# Substitutions in a nanobody modelled against the kinase RsbW

The target was the serine/threonine-protein kinase RsbW from Clostridia, or possibly one domain of it: MNSNTVDLHIPGGESMRLVARLATVGYIASAGLTLDEAEDMKIAVAEALGAVGGERLHVQFSTADGAVEIAVVGDGKGRPREEVESEIARYVLRSLADEVEIEENGAGQIGSIRMKKRLSGGA

The starting binder was a 124-residue nanobody (VHH): QVQLQQSGGGLVQAGGSLRLSCAASGRTSGIYAMGWFRQAPGKEREFVGGISSSSGFTTYADSVRGRFTISRDDAKATVYLQMNSLKPEDTAVYYCATKIYDDSRGYGISYDIWGQGTQVTVSS

Backbone model:
């Protein structure tokens, strides 16, 4: 793992998801994204935090190989989401990030989301 | 607050076309995506297609790809669903939905607003 990795382990309640949102803003501000890239990633993380269920969450921020990667991983213990809500999340995330990996748990819920945005200024 | 006004819909014979509209009003600057969903009697609601506000990127469910087209009019904050080559299987209540990002408190929250739905009936 590179030296620019930040790992956040939080309870999944709404007040602690706020901590993850603040951490996202702070991390992205220093990551070298353009204004538009930064806005896309902030929105993508907000969507991901709403889509991934769990009593505990692991949020990882990293910058490597000319890209910012943010992952949201749940513990699978949240209440089920409706499939239509999951389809909105998939569609939206793919429109905002350059690469998106979405993994479902055994109940068809979104268990983790990994999003990558390449730095356009780093070419 | 964002409000959605859906219009269009109705009865059409198989093979026909309809155009649905979804106009957003209120504080629309936070809208980052709009989508169309449908629910047939006795079935779960399913995704039809969507459009990103930032890029205009569209995606479609396999069942409608090539027959339905999403477009937008940014000046009117309105998204359209053009439905061609309609089949009886397309009979459903169609909903538009928007995703809204609100960062007024220094961090972002995303949430959904749904339209009330409009009936589309395709007769054989």
């Amino acid at each position: 793992m590179n030296s620019n990795t930040v790992d956040l382990h939080i309870p999944g309640g709404e007040s602690m998801r706020l901590v993850a949102r603040l951490a996202t803003v702070g991390y992205i501000a220093s990551a070298g994204l353009t204004l538009d890239e930064a806005e896309d990633m902030k929105i993508a993380v907000a969507e991901a935090l709403g889509a991934v269920g769990g009593e505990r969450l692991h949020v990882q921020f990293s910058t490597a190989d000319g890209a910012v990667e943010i992952a949201v991983v749940g513990d699978g213990k949240g209440r089920p989401r409706e499939e239509v809500e999951s389809e909105i999340a998939r569609y939206v995330l793919r429109s905002l990030a350059d690469e998106v990996e979405i993994e479902e748990n055994g109940a068809g819920q979104i268990g983790s989301i990994r999003m990558k945005k390449r730095l356009s200024g780093g070419a | 607050q964002v409000q959605l006004q859906q219009s269009g819909g109705g009865l059409v014979q198989a093979g026909g076309s309809l155009r649905l509209s979804c106009a957003a009003s209120g504080r629309t600057s936070g809208i980052y995506a709009m989508g169309w969903f449908r629910q047939a009697p006795g079935k779960e609601r399913e995704f039809v297609g969507g459009i990103s506000s930032s890029s205009g990127f569209t995606t479609y469910a396999d069942s409608v790809r090539g027959r339905f087209t999403i477009s937008r009019d940014d000046a009117k904050a309105t998204v359209y669903l053009q439905m061609n080559s309609l089949k009886p299987e397309d009979t459903a209540v169609y909903y538009c939905a928007t995703k809204i990002y609100d960062d007024s408190r220094g961090y972002g929250i995303s949430y959904d607003i749904w339209g009330q739905g409009t009936q589309v009936t395709v007769s054989s």

The site lay on the target's helices. It offered hydrophobic side chains, including Val84, Ile88, Tyr91 and Val92, alongside charged ones such as Glu39, Lys42 and Glu47. The nanobody met it with all three complementarity-determining regions (CDRs) and part of its framework. Residues are numbered sequentially along each chain, without an antibody numbering scheme.

All structures and binding changes described here were computed, and none was measured. Each round was compared with the parent, meaning the best design up to that point.

## Round 1: Ser52Val

The CDR2 substitution Ser52Val made predicted binding stronger. The serine had only grazed the target's Tyr91 and Ser95, whereas valine settled against both and also reached Val92. Valine replaces a polar hydroxyl with a compact, branched hydrocarbon, which probably suited the aromatic ring and aliphatic side chain across the interface. This variant became the parent.

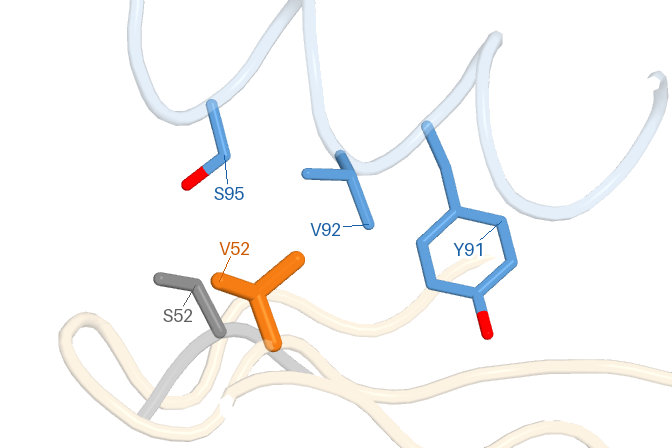
Ser52Val beside the target's Tyr91, Val92 and Ser95, with the old side chain in gray, the new one in orange and target residues in blue. In every panel, a dashed line is a polar contact in that particular model; only those that persist from model to model count as bonds in the text.

## Round 2: Lys99Tyr

Lys99Tyr, in CDR3, was predicted to destabilize the complex severely. In the parent, the lysine formed salt bridges with the target's Glu47 and Glu85 and lay against Ile88. Lysine suits such a mixed setting because its charged tip sits on a flexible hydrocarbon stem.

The variant could not be placed reliably on the target, so its contacts were unknown. A bulky, neutral ring may have left the glutamates without a compensating charge. Lys99 was retained.

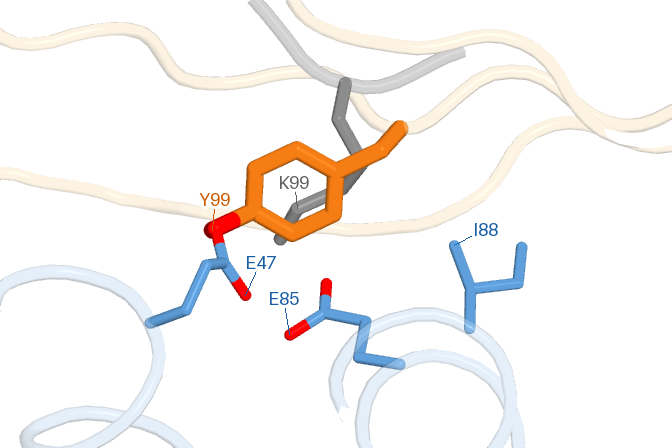
Lys99Tyr with the target's Glu47, Glu85 and Ile88.

## Round 3: Tyr101Asn

With Tyr101Asn in CDR3, the nanobody underperformed in silico. The tyrosine had rested against the target's Lys42, Ile43 and Ala46, but asparagine made only glancing contact with Glu39 and Ile43. The binder's Ser110 also lost its packing against the target's Ala46. A short, polar amide apparently could not cover the surface that the ring had spanned, and the substitution was discarded.

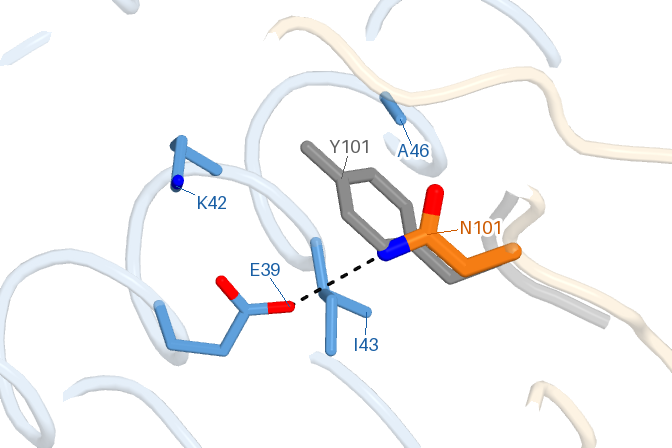
Tyr101Asn with the target's Glu39, Lys42, Ile43 and Ala46.

## Round 4: Phe57Arg

Predicted binding was weaker after Phe57Arg in CDR2. Phenylalanine had lightly touched the target's Tyr91 and Ser95, and arginine was similarly marginal, brushing Arg94 and Ser95. Bringing a positive charge near the target's Arg94 may have been unfavorable, although such faint contacts did not establish a cause. The parent kept Phe57.

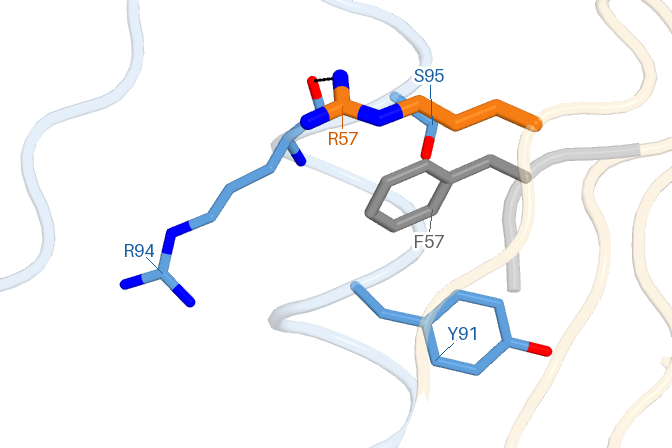
Phe57Arg with the target's Tyr91, Arg94 and Ser95.

## Round 5: Met34Leu

The CDR1 substitution Met34Leu was predicted to destabilize the complex. Met34 had made a backbone hydrogen bond to the target's Tyr91, while leucine held no consistent target contact. Elsewhere, the binder's Phe37, Val52 and Trp114 lost their packing against the target's Ile88, Ser95 and Val84, respectively, though its Phe47 gained contact with Val84.

Leucine has the same backbone groups as methionine, so the effect was probably indirect: its branched side chain may have shifted the surrounding structure. Met34 stayed.

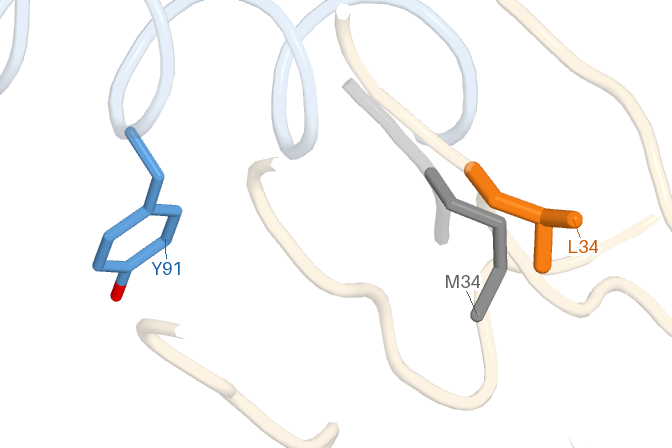
Met34Leu with the target's Tyr91.

## Round 6: Tyr101Ile

Tyr101Ile made predicted binding much weaker. Where tyrosine had lain across the target's Lys42, Ile43 and Ala46, isoleucine only skimmed the last two. A new salt bridge between the binder's Asp103 and the target's Lys42 did not make up the difference.

Since both polar asparagine and nonpolar isoleucine had fallen short, this position seemed to depend on the reach and flat face of the ring more than on hydrophobicity alone. The parent was unchanged.

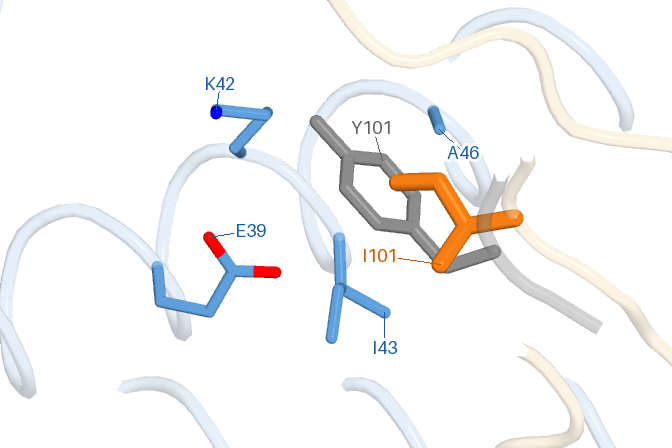
Tyr101Ile with the target's Glu39, Lys42, Ile43 and Ala46.

## Round 7: Thr59Gln

Thr59Gln, in CDR2, left predicted binding about the same. Both threonine and glutamine leaned against the target's Tyr91, although in the variant the binder's Trp114 no longer rested on the target's Val84. Position 59 appeared to tolerate a longer polar side chain without profiting from it, and the substitution was not carried forward.

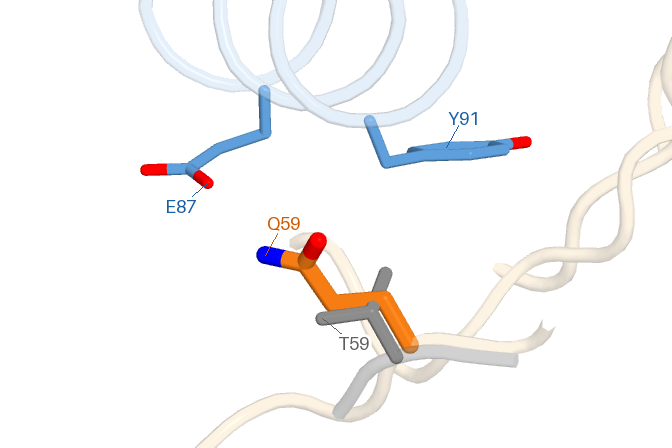
Thr59Gln with the target's Glu87 and Tyr91.

## Round 8: Gly50Glu

The variant carrying Gly50Glu in CDR2 underperformed in silico by a wide margin. Glycine had made slight contact with the target's Tyr91, and no dependable binding arrangement emerged for the glutamate variant. Judging from the parent, the new side chain may have crowded the interface and placed a negative charge near the target's hydrophobic residues and Glu87. Gly50 was kept.

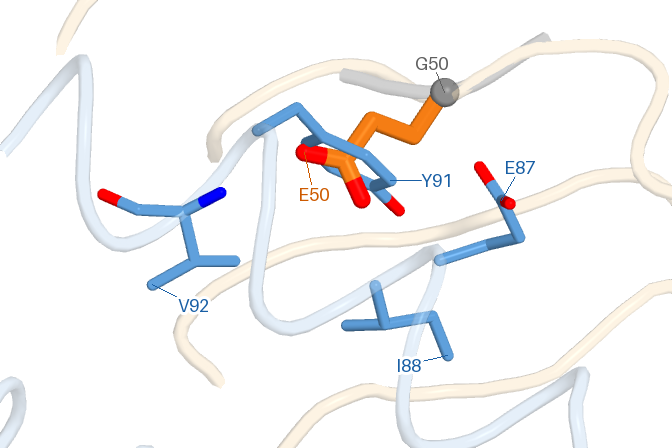
Gly50Glu, with the variant laid onto the parent's pose, beside the target's Glu87, Ile88, Tyr91 and Val92.

## Round 9: Gly35Ala, Ile51Leu and Ile109Gln

Together, Gly35Ala in CDR1, Ile51Leu in CDR2 and Ile109Gln in CDR3 were predicted to stabilize the complex. Gly35 had only brushed the target's Tyr91, whereas alanine fitted against Ile88. The other positions kept their faint contacts, residue 51 with the target's Tyr91 and residue 109 with its Arg21.

The added methyl group of alanine may have filled a small hydrophobic gap, but none of these substitutions was tested alone, so the gain belonged to the set. All three passed into the new parent.

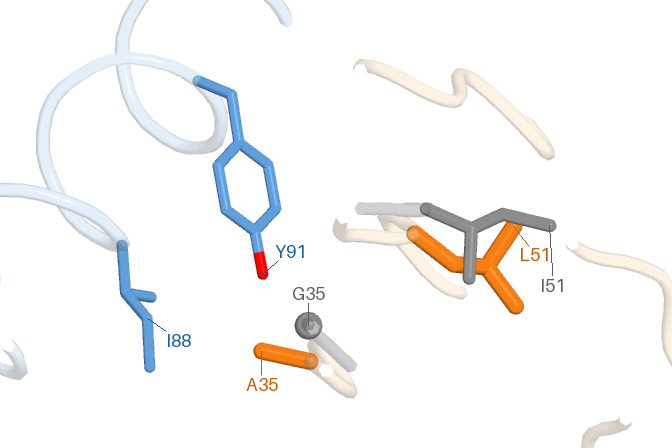
Gly35Ala and Ile51Leu with the target's Ile88 and Tyr91.

## Round 10: Asp112Leu

Asp112Leu, in CDR3, outperformed the parent in silico. Aspartate had made no persistent target contact, while leucine lightly touched the target's Val84, Glu85 and Ile88. The binder's Phe37 also gained packing against the target's Glu87, as did its Phe57 against Ser95.

Because the leucine's own contacts were slight, the benefit may have come partly from removing a negative charge near Glu85 and partly from a closer fit elsewhere. This variant became the parent.

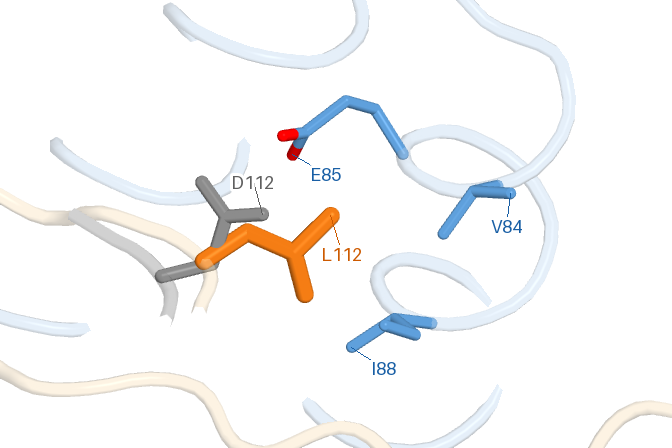
Asp112Leu with the target's Val84, Glu85 and Ile88.

## Round 11: Val52Ser, Ser54Thr and Lys99Tyr

Combining Val52Ser and Ser54Thr in CDR2 with Lys99Tyr in CDR3 gave much weaker predicted binding. In the parent, Val52 sat against the target's Tyr91, Val92 and Ser95, Ser54 grazed Leu96, and Lys99 paired with Glu47 and Glu85 while resting on Ile88. The variant's position on the target was too uncertain to interpret.

The set reversed the favorable substitution of round 1 and repeated the damaging one of round 2, which plausibly explained the loss. The effect of Ser54Thr could not be separated, and none of the three was kept.

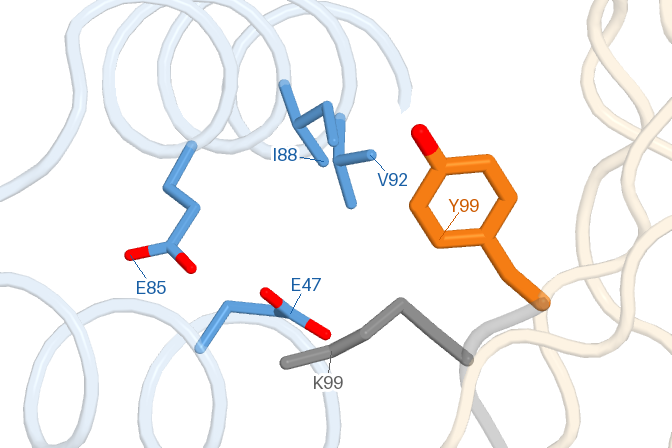
Lys99Tyr with the target's Glu47, Glu85, Ile88 and Val92.

## Round 12: Gly106Leu

Gly106Leu, in CDR3, was predicted to leave the stability of the complex essentially unchanged. Like glycine, leucine only skirted the target's Leu22 and Val25. A hydrophobic side chain generally helps when it becomes buried, and this one apparently stayed too peripheral. The parent kept its glycine.

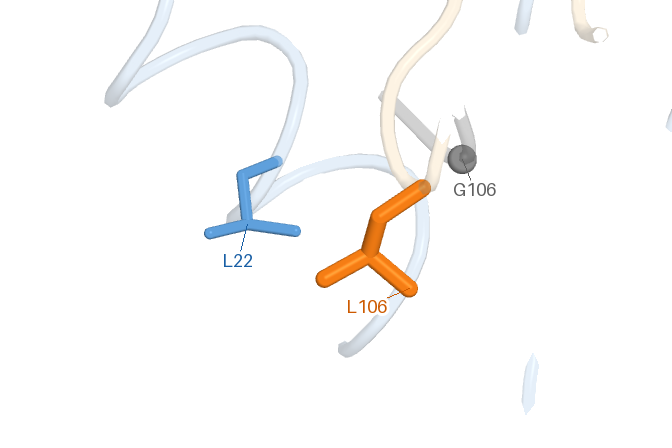
Gly106Leu with the target's Leu22.

## Round 13: Ala33Gly, Thr59Leu and Leu112Asn

The combination of Ala33Gly in CDR1, Thr59Leu in CDR2 and Leu112Asn in CDR3 was predicted to destabilize the complex greatly. Ala33 had lightly touched the target's Tyr91 and Val92, and glycine reached only Tyr91. Leu59 lay against that same tyrosine, as threonine had. Asn112 exchanged the leucine's light contacts with the target's Val84, Glu85 and Ile88 for a hydrogen bond to Glu85.

Lost nonpolar surface and a more flexible backbone at Gly33 may have contributed, but these modest contact changes did not fully explain so large a drop or single out one substitution. The set was discarded.

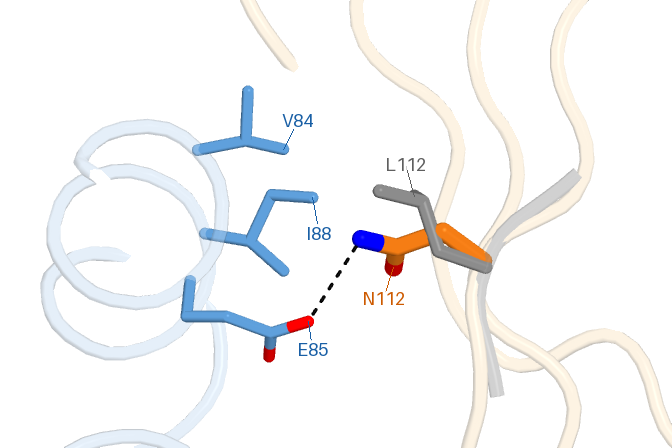
Leu112Asn with the target's Val84, Glu85 and Ile88.

## Round 14: Tyr32Phe

With Tyr32Phe in CDR1, the nanobody performed on a par with the parent in silico. Both rings nestled against the target's Ile43, Glu47 and Val92. Removing the hydroxyl eliminated a hydrogen bond to Glu47, but the binder's Ser110 formed one to that glutamate instead. The hydroxyl therefore seemed dispensable, perhaps because the serine compensated. Tyr32 remained in the parent.

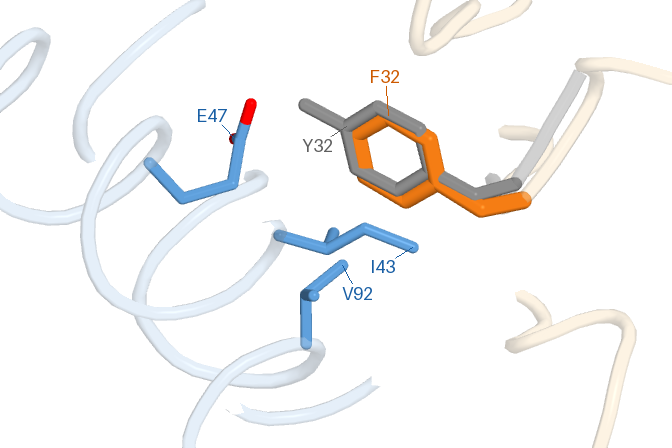
Tyr32Phe with the target's Ile43, Glu47 and Val92.

## Round 15: Gly50Leu

Gly50Leu resulted in weaker predicted binding. Glycine had only brushed the target's Tyr91, whereas leucine pressed against Ile88 and Val92, and the binder's Gln109 gained packing against the target's Arg21. However, the binder's Met34 lost its backbone hydrogen bond to Tyr91, Ala35 lost its contact with Ile88, and Phe47 came away from the target's Glu87.

Leucine seemed to make its own contacts by displacing those of other residues. Taken with Gly50Glu, this suggested little room for a large side chain here, with charge a possible further penalty. The substitution was not adopted.

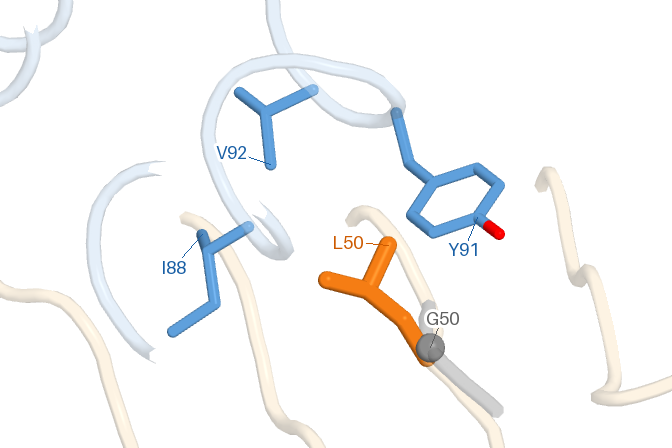
Gly50Leu with the target's Ile88, Tyr91 and Val92.

## The resulting design

The best design was the parent established in round 10, carrying Gly35Ala, Ile51Leu, Ser52Val, Ile109Gln and Asp112Leu. Its predicted binding was much stronger than that of the starting nanobody, and its interface was modelled with confidence.

Its sequence was: QVQLQQSGGGLVQAGGSLRLSCAASGRTSGIYAMAWFRQAPGKEREFVGGLVSSSGFTTYADSVRGRFTISRDDAKATVYLQMNSLKPEDTAVYYCATKIYDDSRGYGQSYLIWGQGTQVTVSS

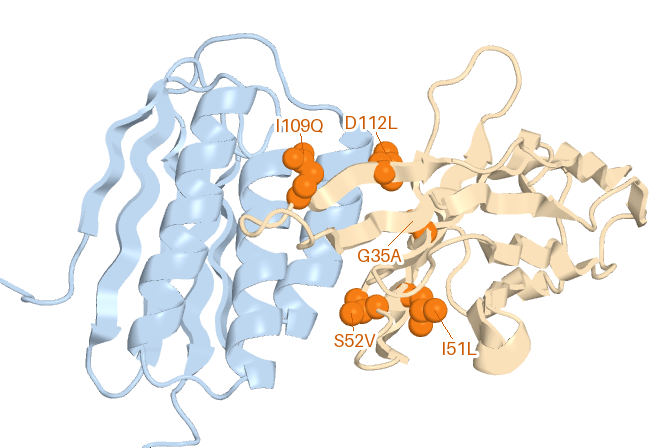
The whole final complex, with the target in pale blue, the binder in pale orange and the side chains that differ from the start as orange spheres.

## What the predictions favored at this site

The predictions favored close, largely nonpolar contact along the target helix running from Val84 to Ser95. The binder's Val52 and Ala35 supplied compact side chains there, though alanine was tested only in combination, while the framework's Phe37, Phe47 and Trp114 supplied aromatic surface. Leucine was preferred to aspartate at binder position 112, near the target's Glu85.

Around the target's Lys42 to Glu47, the preferred binder residues were a positively charged lysine at 99, bridging Glu47 and Glu85, and a broad tyrosine ring at 101. Either tyrosine or phenylalanine served at 32. The binder's Tyr107, Gly108 and Gln109 extended the modelled interface to the target's Leu18, Arg21 and Leu22, while Thr59Gln and Gly106Leu offered no advantage.

The predictions argued against large side chains at binder position 50, arginine at 57, leucine in place of Met34, smaller side chains at 101 and tyrosine in place of Lys99. Overall, they favored modest hydrophobic additions that preserved the existing salt bridges, aromatic packing and backbone hydrogen bond to the target's Tyr91.